# Mutating a minibinder against a bacterial RNA methyltransferase

Our target was a bacterial RNA methyltransferase: MRKLRHEEIPRPDPKTAHSLSGHPVSVLLDNVRSIYNVGAMFRTSDAALIEKLYLTGITGTPENRGLHKTALGAQDTVRWEYCRDPLPVVQALKRDGYTIGVLEITDCPTPTTDIEESSFPLCLIVGNELHGVREELVAEADVAFEIPQFGAKQSLNVAVAYGIAIFDIVRSYRRYAGLGGHPLPSAAGFEGMRHG

We started from this 92-residue minibinder: SAEELAAKRRGEFRTLMRAYNSVIRKTRFRPVTLEDIAATGRIIQGFADLLKLAPEMEPETLRNAQKLHAKSQRLLPRLIRKYEAQKKADGQ

Co-folded model of the target and the binder:
Amino acid sequence: MRKLRHEEIPRPDPKTAHSLSGHPVSVLLDNVRSIYNVGAMFRTSDAALIEKLYLTGITGTPENRGLHKTALGAQDTVRWEYCRDPLPVVQALKRDGYTIGVLEITDCPTPTTDIEESSFPLCLIVGNELHGVREELVAEADVAFEIPQFGAKQSLNVAVAYGIAIFDIVRSYRRYAGLGGHPLPSAAGFEGMRHG
Amino acid sequence: SAEELAAKRRGEFRTLMRAYNSVIRKTRFRPVTLEDIAATGRIIQGFADLLKLAPEMEPETLRNAQKLHAKSQRLLPRLIRKYEAQKKADGQ
Repeated sequence: MRKLRHEEIPRPDPKTAHSLSGHPVSVLLDNVRSIYNVGAMFRTSDAALIEKLYLTGITGTPENRGLHKTALGAQDTVRWEYCRDPLPVVQALKRDGYTIGVLEITDCPTPTTDIEESSFPLCLIVGNELHGVREELVAEADVAFEIPQFGAKQSLNVAVAYGIAIFDIVRSYRRYAGLGGHPLPSAAGFEGMRHG
Repeated sequence: SAEELAAKRRGEFRTLMRAYNSVIRKTRFRPVTLEDIAATGRIIQGFADLLKLAPEMEPETLRNAQKLHAKSQRLLPRLIRKYEAQKKADGQ
């Protein structure tokens, strides 16, 4: 087994990646305060190949150059939209047949590993670093996801929590849809990403 | 065998689930077409036919099929309204 160099790692062209439809999971950021967390979430969203990222309220956008320091180009590959008020967006998605999930501690938690097949397409709402997801959005949710935690600390950094949640959800979707194996087809004739 | 039938029904459910997801995602990112409306009608009928085979289905597959059948039934009139609104706007 050999560690690949950065230049050896097969990846789609950023412009081609922008045109990908992605997994049937959109993500809405409810007032995420730190531009560096937003940039990290862009990078994670690219890696998970999500459908679309909604940046709402005080959440920074790619117009803020500080975002680029942690997004590392993902701002150009992840489809995104800014909306001042998240509630109309969530309500429209719900009317259009999306399941609305919140990443939040509630009295009716679902482990992020336990998402049902009928919950796709999904919009996952991720909240403010201090206040979580606002109550009006929690009220619209069909499901509240919790990351099972076994240690002494009570909360995770929001970008870290997002990373764990979105990959649990995407892996579940891929299992249900029979999409295992490679993350992407080899467009340039590249073979699998590992050798025995 | 009962296991073979359950696997067959699960596969049929997943085919319908993917079709349902496809219609929702397409119609969110481009105008609704008559083909989208027709596909939704077929999805509704497909779930209805699958649910007639409930005794052959695992409880989880049955529950998810019931949920998506109901969602697809609600989707159809929304797509028709969106299509008609688009035609009215295009006629301006």

Every structure and outcome here was predicted by computer, and none was measured in an experiment.

## 1. Leu68→Asp

With Leu68→Asp, in the binder's third helix, the complex was predicted to be far looser than with the starting design. Leucine had rested against the target's Ser118, whereas the variant could not be placed reliably. Burying a charge there was probably costly. The starting design remained our incumbent, the best so far.

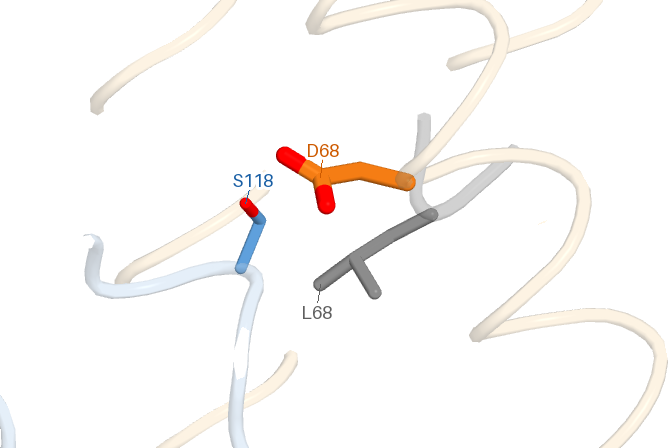
Leu68→Asp beside target Ser118, with the old side chain gray, the new one orange and the target blue. Only one of the repeated predictions is pictured each time, with dashes for its possible hydrogen bonds; the text follows the consensus of the predictions, so the two can differ.

## 2. Arg78→Val

The predicted outcome of Arg78→Val, further along that helix, was a gain in binding. Arginine had hydrogen-bonded to the backbone of target Arg95, while valine only grazed Arg95 and Asp96. Meanwhile, the binder's Arg28 switched its salt bridge from target Asp96 to Glu51. These contacts did not readily explain the gain, but the variant became the incumbent.

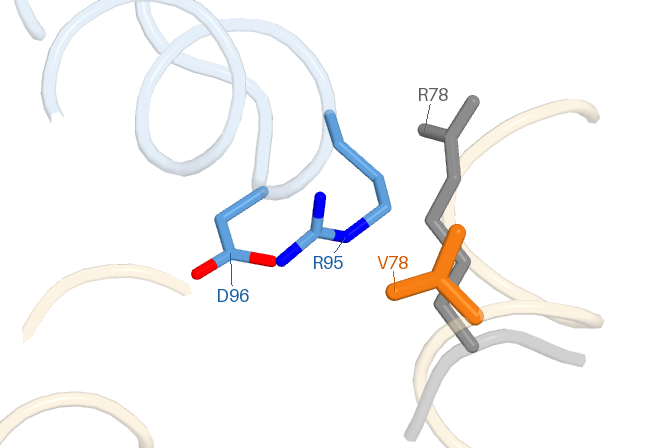
Arg78→Val with target Arg95 and Asp96.

## 3. Lys71→Leu

In the Lys71→Leu variant, modelled recognition of the target was far poorer than in the incumbent. This third-helix lysine had hydrogen-bonded to target Thr99 and the Ser118 backbone. Leucine's side chain cannot make such bonds, which may be why no dependable complex emerged. Lysine stayed.

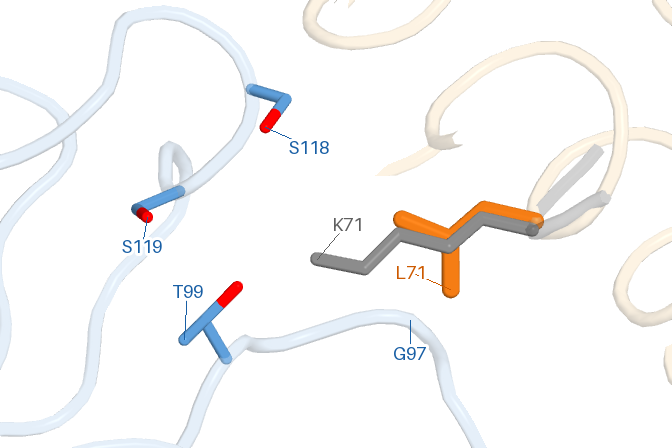
Lys71→Leu overlaid on the earlier pose, near target Thr99 and Ser118.

## 4. Arg25→Met

As a variant of the incumbent, Arg25→Met in the first helix was predicted to be equally effective. Arginine had formed a salt bridge with target Glu51 and hydrogen bonds to the Ser21 and Gly22 backbones. Methionine gave those up but still lay against target Pro24 and Glu51, suggesting that a long, flexible chain was enough. The incumbent stood.

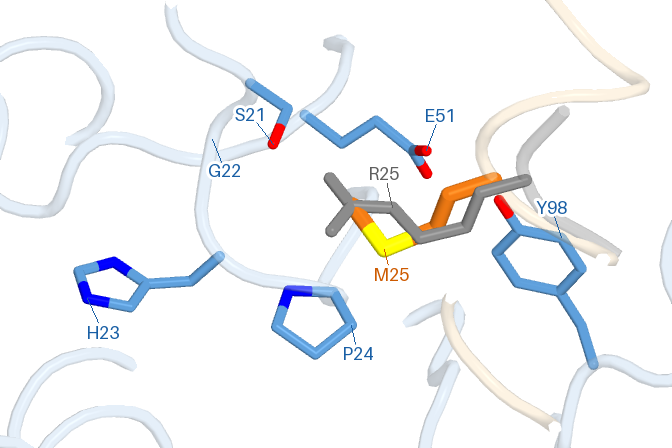
Arg25→Met with target Ser21, Gly22, Pro24 and Glu51.

## 5. Phe13→Tyr and Phe29→Gly

Carrying Phe13→Tyr and Phe29→Gly, the binder was expected to bind far worse than the incumbent. These first-helix rings had touched target Glu117 and Arg79, respectively, and the variant's placement was uncertain. The added hydroxyl might have fitted badly, or glycine might have loosened the helix, but this step could not separate the two. Neither was kept.

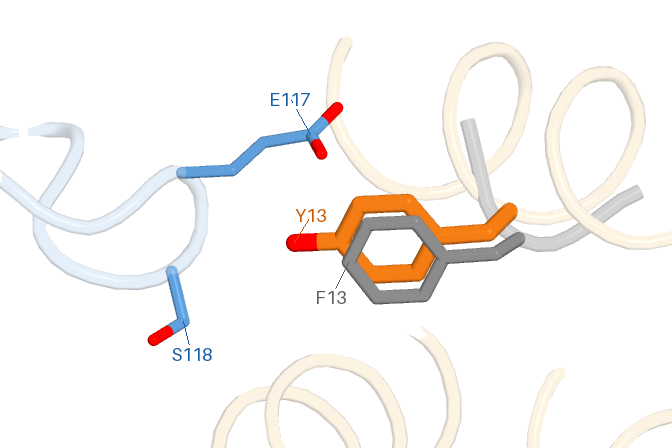
Phe13→Tyr with target Glu117 and Ser118.

## 6. Leu68→His

The complex bearing Leu68→His was computed to be far looser than the incumbent's. Once leucine's contact with target Ser118 was gone, we again had no trustworthy arrangement to inspect. Alongside the aspartate result, this suggested that the site preferred an aliphatic side chain to a polar one. Leucine remained.

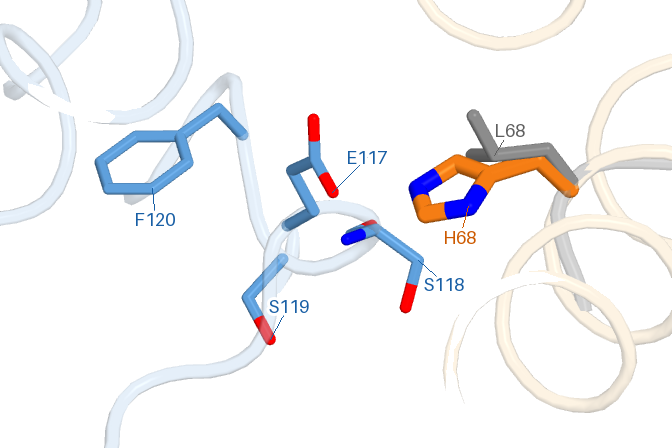
Leu68→His overlaid on the earlier pose, near target Ser118 and Phe120.

## 7. Tyr20→Phe

Tyr20→Phe, in the first helix, brought no real change in predicted binding. Removing the hydroxyl cost a hydrogen bond to the backbone of target Gly97, and the ring no longer held its contact with Pro121. Those interactions seemed dispensable, although the return of binder Arg28 to target Asp96 might have compensated. Tyrosine stayed.

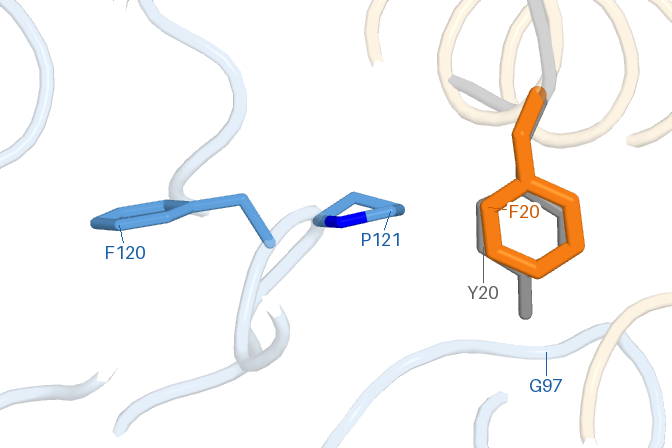
Tyr20→Phe with target Gly97, Phe120 and Pro121.

## 8. Asn21→Phe

In the Asn21→Phe variant, predicted recognition was far poorer than in the incumbent. This first-helix asparagine had sat against Phe120 in a target loop. With phenylalanine, the binder found no convincing position, perhaps because the ring was too bulky for the space. The mutation was dropped.

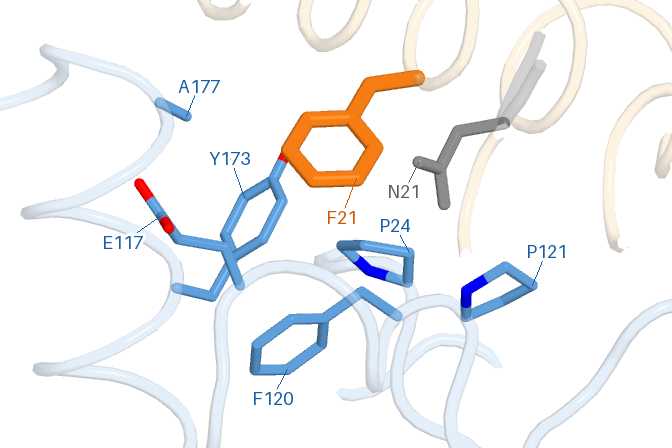
Asn21→Phe with target Pro24, Phe120, Pro121 and Tyr173.

## 9. Arg25→His

Arg25→His was predicted to be a far weaker binder than the incumbent. Arginine had reached the target's Ser21, Gly22, Pro24 and Glu51, but histidine's contacts could not be assigned with confidence. Recall that methionine was tolerated: the trouble was probably histidine's shorter, stiffer shape more than the lost charge. Arginine stayed.

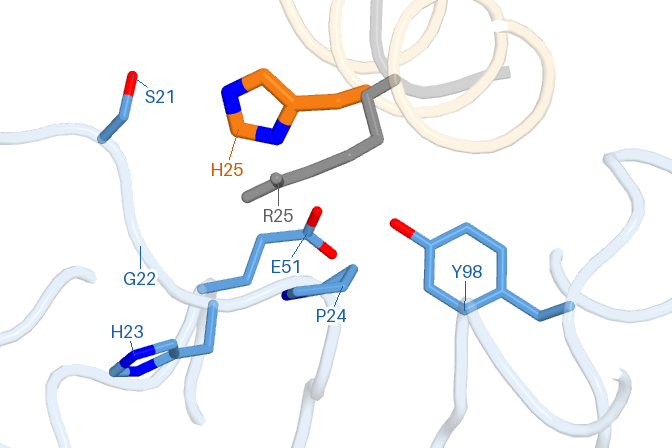
Arg25→His with target Ser21, Gly22, Pro24 and Glu51.

## 10. Arg28→Ser

Carrying Arg28→Ser in its first helix, the binder was modelled as binding far worse than the incumbent. Arginine had paired with target Glu51, hydrogen-bonded to Tyr54 and Tyr98, and leaned on Leu93 and Tyr98. Serine gave no reliable complex, presumably being too small to cover this patch, and was discarded.

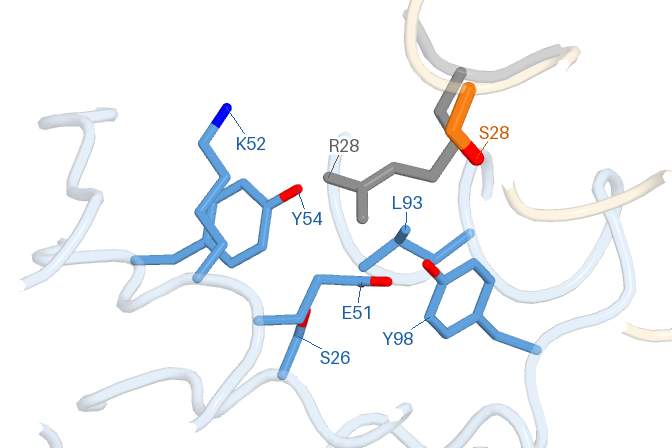
Arg28→Ser overlaid on the earlier pose, near target Glu51, Tyr54, Leu93 and Tyr98.

## 11. Arg42→Glu

With Arg42→Glu, the predicted complex was about as tight as the incumbent's. This position lay on the second helix, where neither side chain consistently touched the target, which plausibly explained why even a charge reversal mattered so little. The incumbent was unchanged.

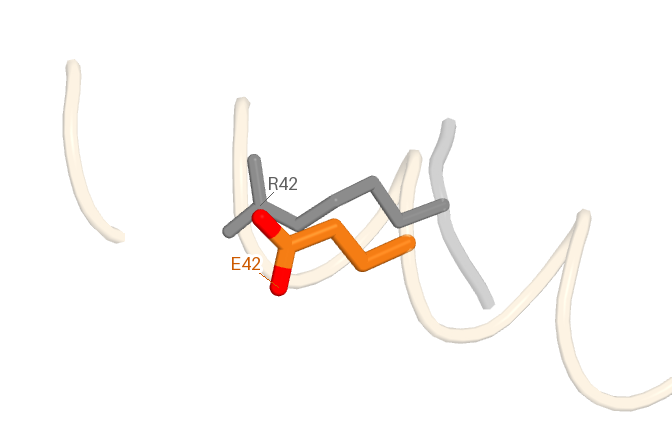
Arg42→Glu, with no target residue close enough to draw.

## 12. Arg25→Ala

The computed outcome of Arg25→Ala was a large loss of binding. A methyl group could hardly span arginine's distance to target Pro24 and Glu51, and the variant had no well-defined placement. Together with methionine and histidine, alanine pointed to a need for length and flexibility here. Arginine was retained.

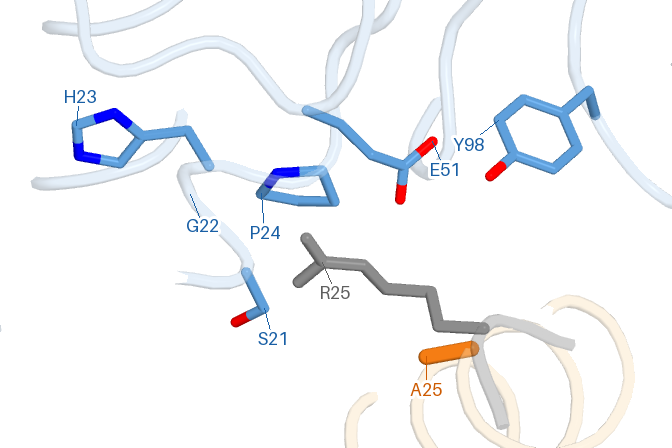
Arg25→Ala overlaid on the earlier pose, near target Pro24 and Glu51.

## 13. Ile24→Val

In the Ile24→Val variant, predicted recognition was greatly improved over the incumbent. Both residues, on the first helix, touched target Gly97, Tyr98 and Pro121. But look at the neighbours: binder Asn21 and Arg25 now also reached target Pro121. Binder Arg28 traded target Glu51 for Asp96 and escaped the like charge of target Lys52. Trimming one carbon may have let the helix settle more snugly. This became the incumbent.

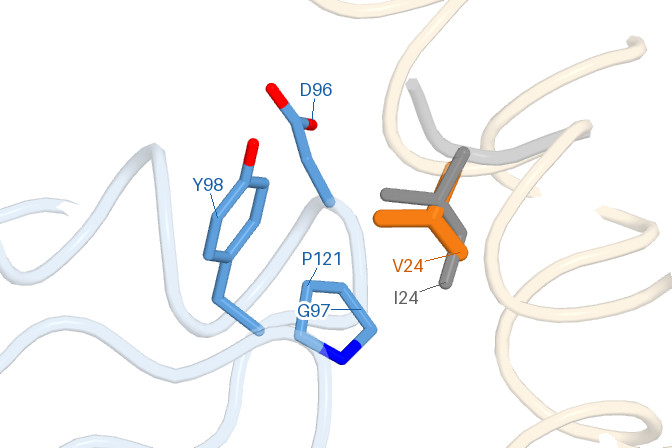
Ile24→Val with target Gly97, Tyr98 and Pro121.

## 14. Arg18→Leu

As a variant of that incumbent, Arg18→Leu was a stronger predicted binder. This first-helix arginine had made no lasting contact, whereas leucine met target Ala177. Binder Arg14 also reached Ala177, giving up its salt bridge to target Glu117, and binder Met17 reached target Tyr176. Nonpolar contact with this target helix apparently outweighed the lost charge pair. Leucine was carried forward.

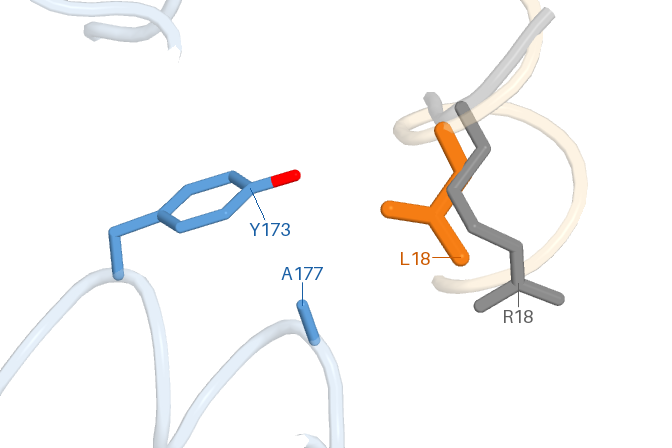
Arg18→Leu with target Tyr173 and Ala177.

## 15. Asn21→Ile and Arg81→Glu

Carrying Asn21→Ile and Arg81→Glu, the binder was expected to bind better than the incumbent. Isoleucine lost asparagine's hydrogen bond to the backbone of target Phe120, but still touched Phe120 and Pro121 and added Pro24, all suitably nonpolar partners. Binder position 81, on the third helix, had no persistent target contact before or after. Neither mutation was tested alone, so the credit stayed with the pair, and both were kept.

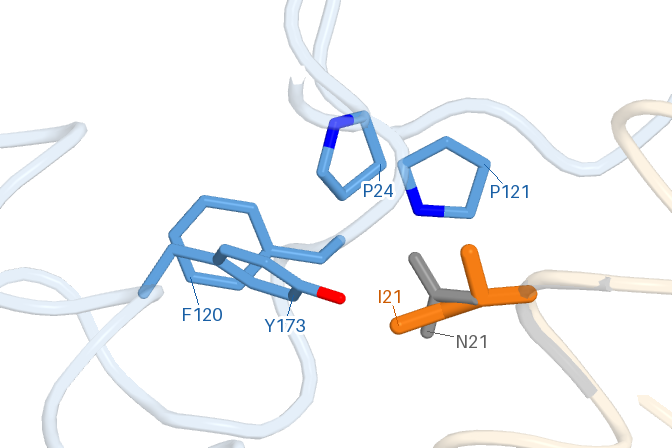
Asn21→Ile with target Pro24, Phe120 and Pro121.

## 16. Arg28→Phe

The complex bearing Arg28→Phe was predicted to be no tighter or looser than the incumbent's. Arginine's hydrogen bond to target Tyr54 and salt bridge to Asp96 gave way to a ring lying against Ala92, Leu93, Asp96 and Tyr98. Unlike serine, phenylalanine seemed large enough to replace polar bonds with surface contact. Arginine stayed.

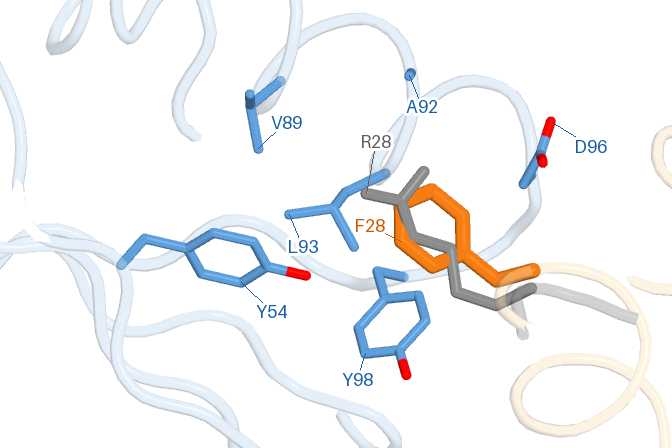
Arg28→Phe with target Tyr54, Ala92, Leu93, Asp96 and Tyr98.

## 17. Lys67→Arg and Lys71→Tyr

The modelled outcome of Lys67→Arg with Lys71→Tyr, both on the third helix, was a large loss of binding. Arginine preserved the salt bridge to target Glu116 but lost contact with Ser118. The binder shifted, and tyrosine met target Thr110, Pro111 and Glu146 in place of Thr99 and Ser118. Given step 3, losing Lys71's hydrogen bonds was a plausible cause, though not isolated here. Neither mutation was kept.

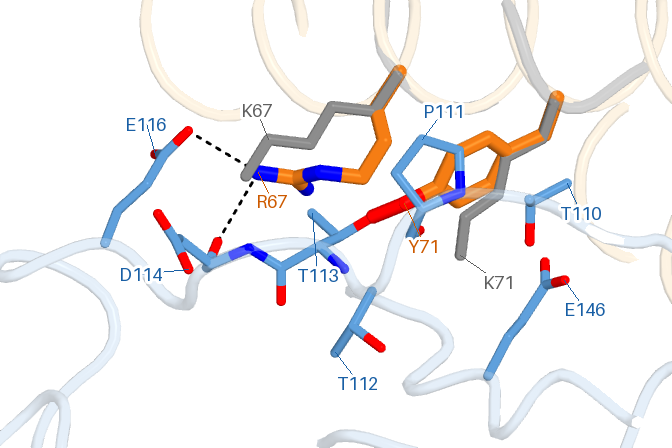
Lys71→Tyr and Lys67→Arg, with the old binder overlaid on the new pose, near target Thr110, Pro111, Glu116 and Glu146.

## 18. Ile21→Val

In the Ile21→Val variant, predicted recognition roughly equalled the incumbent's. Valine kept the contacts with target Pro24, Phe120 and Pro121, although binder Met17 lost touch with target Glu117. Either compact, branched side chain seemed to suit this patch. Isoleucine remained.

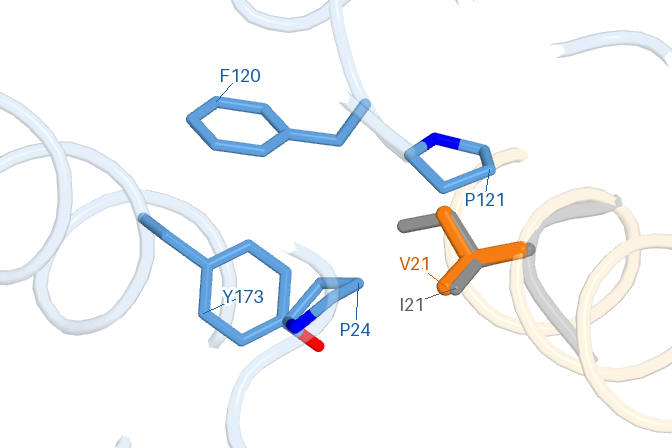
Ile21→Val with target Pro24, Phe120 and Pro121.

## The best design and what the predictions favored

The best design came from step 15 and combined Arg18→Leu, Asn21→Ile, Ile24→Val, Arg78→Val and Arg81→Glu. Its interface was modelled with confidence, and it was predicted to bind far better than the start.

Here is its sequence: SAEELAAKRRGEFRTLMLAYISVVRKTRFRPVTLEDIAATGRIIQGFADLLKLAPEMEPETLRNAQKLHAKSQRLLPVLIEKYEAQKKADGQ

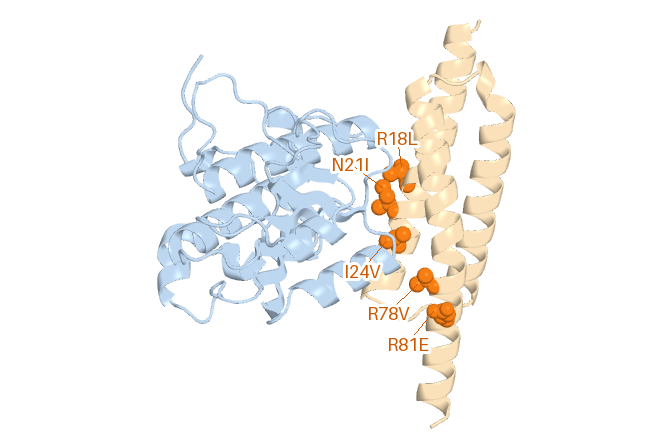
The final complex, with the target pale blue, the binder pale orange and side chains that differ from the start as orange spheres.

So what did this target want? The binder's first and third helices carried the interface. On the first, the predictions favored modest nonpolar side chains: valine at 24 and isoleucine or valine at 21, both beside target Pro121, and leucine at 18. Position 25 did best with long, flexible arginine or methionine, and position 28 with large arginine or phenylalanine.

On the third helix, they favored leucine at 68 and a hydrogen-bonding lysine at 71, both at target Ser118, and valine over arginine at 78.

They argued against phenylalanine at 21, alanine or histidine at 25, serine at 28, aspartate or histidine at 68, and leucine at 71. Tyr13 with Gly29, and Arg67 with Tyr71, were disfavored as pairs in the binder. Several hydrogen bonds and salt bridges could be traded away without predicted cost, so along the first helix, size and fit seemed to matter most.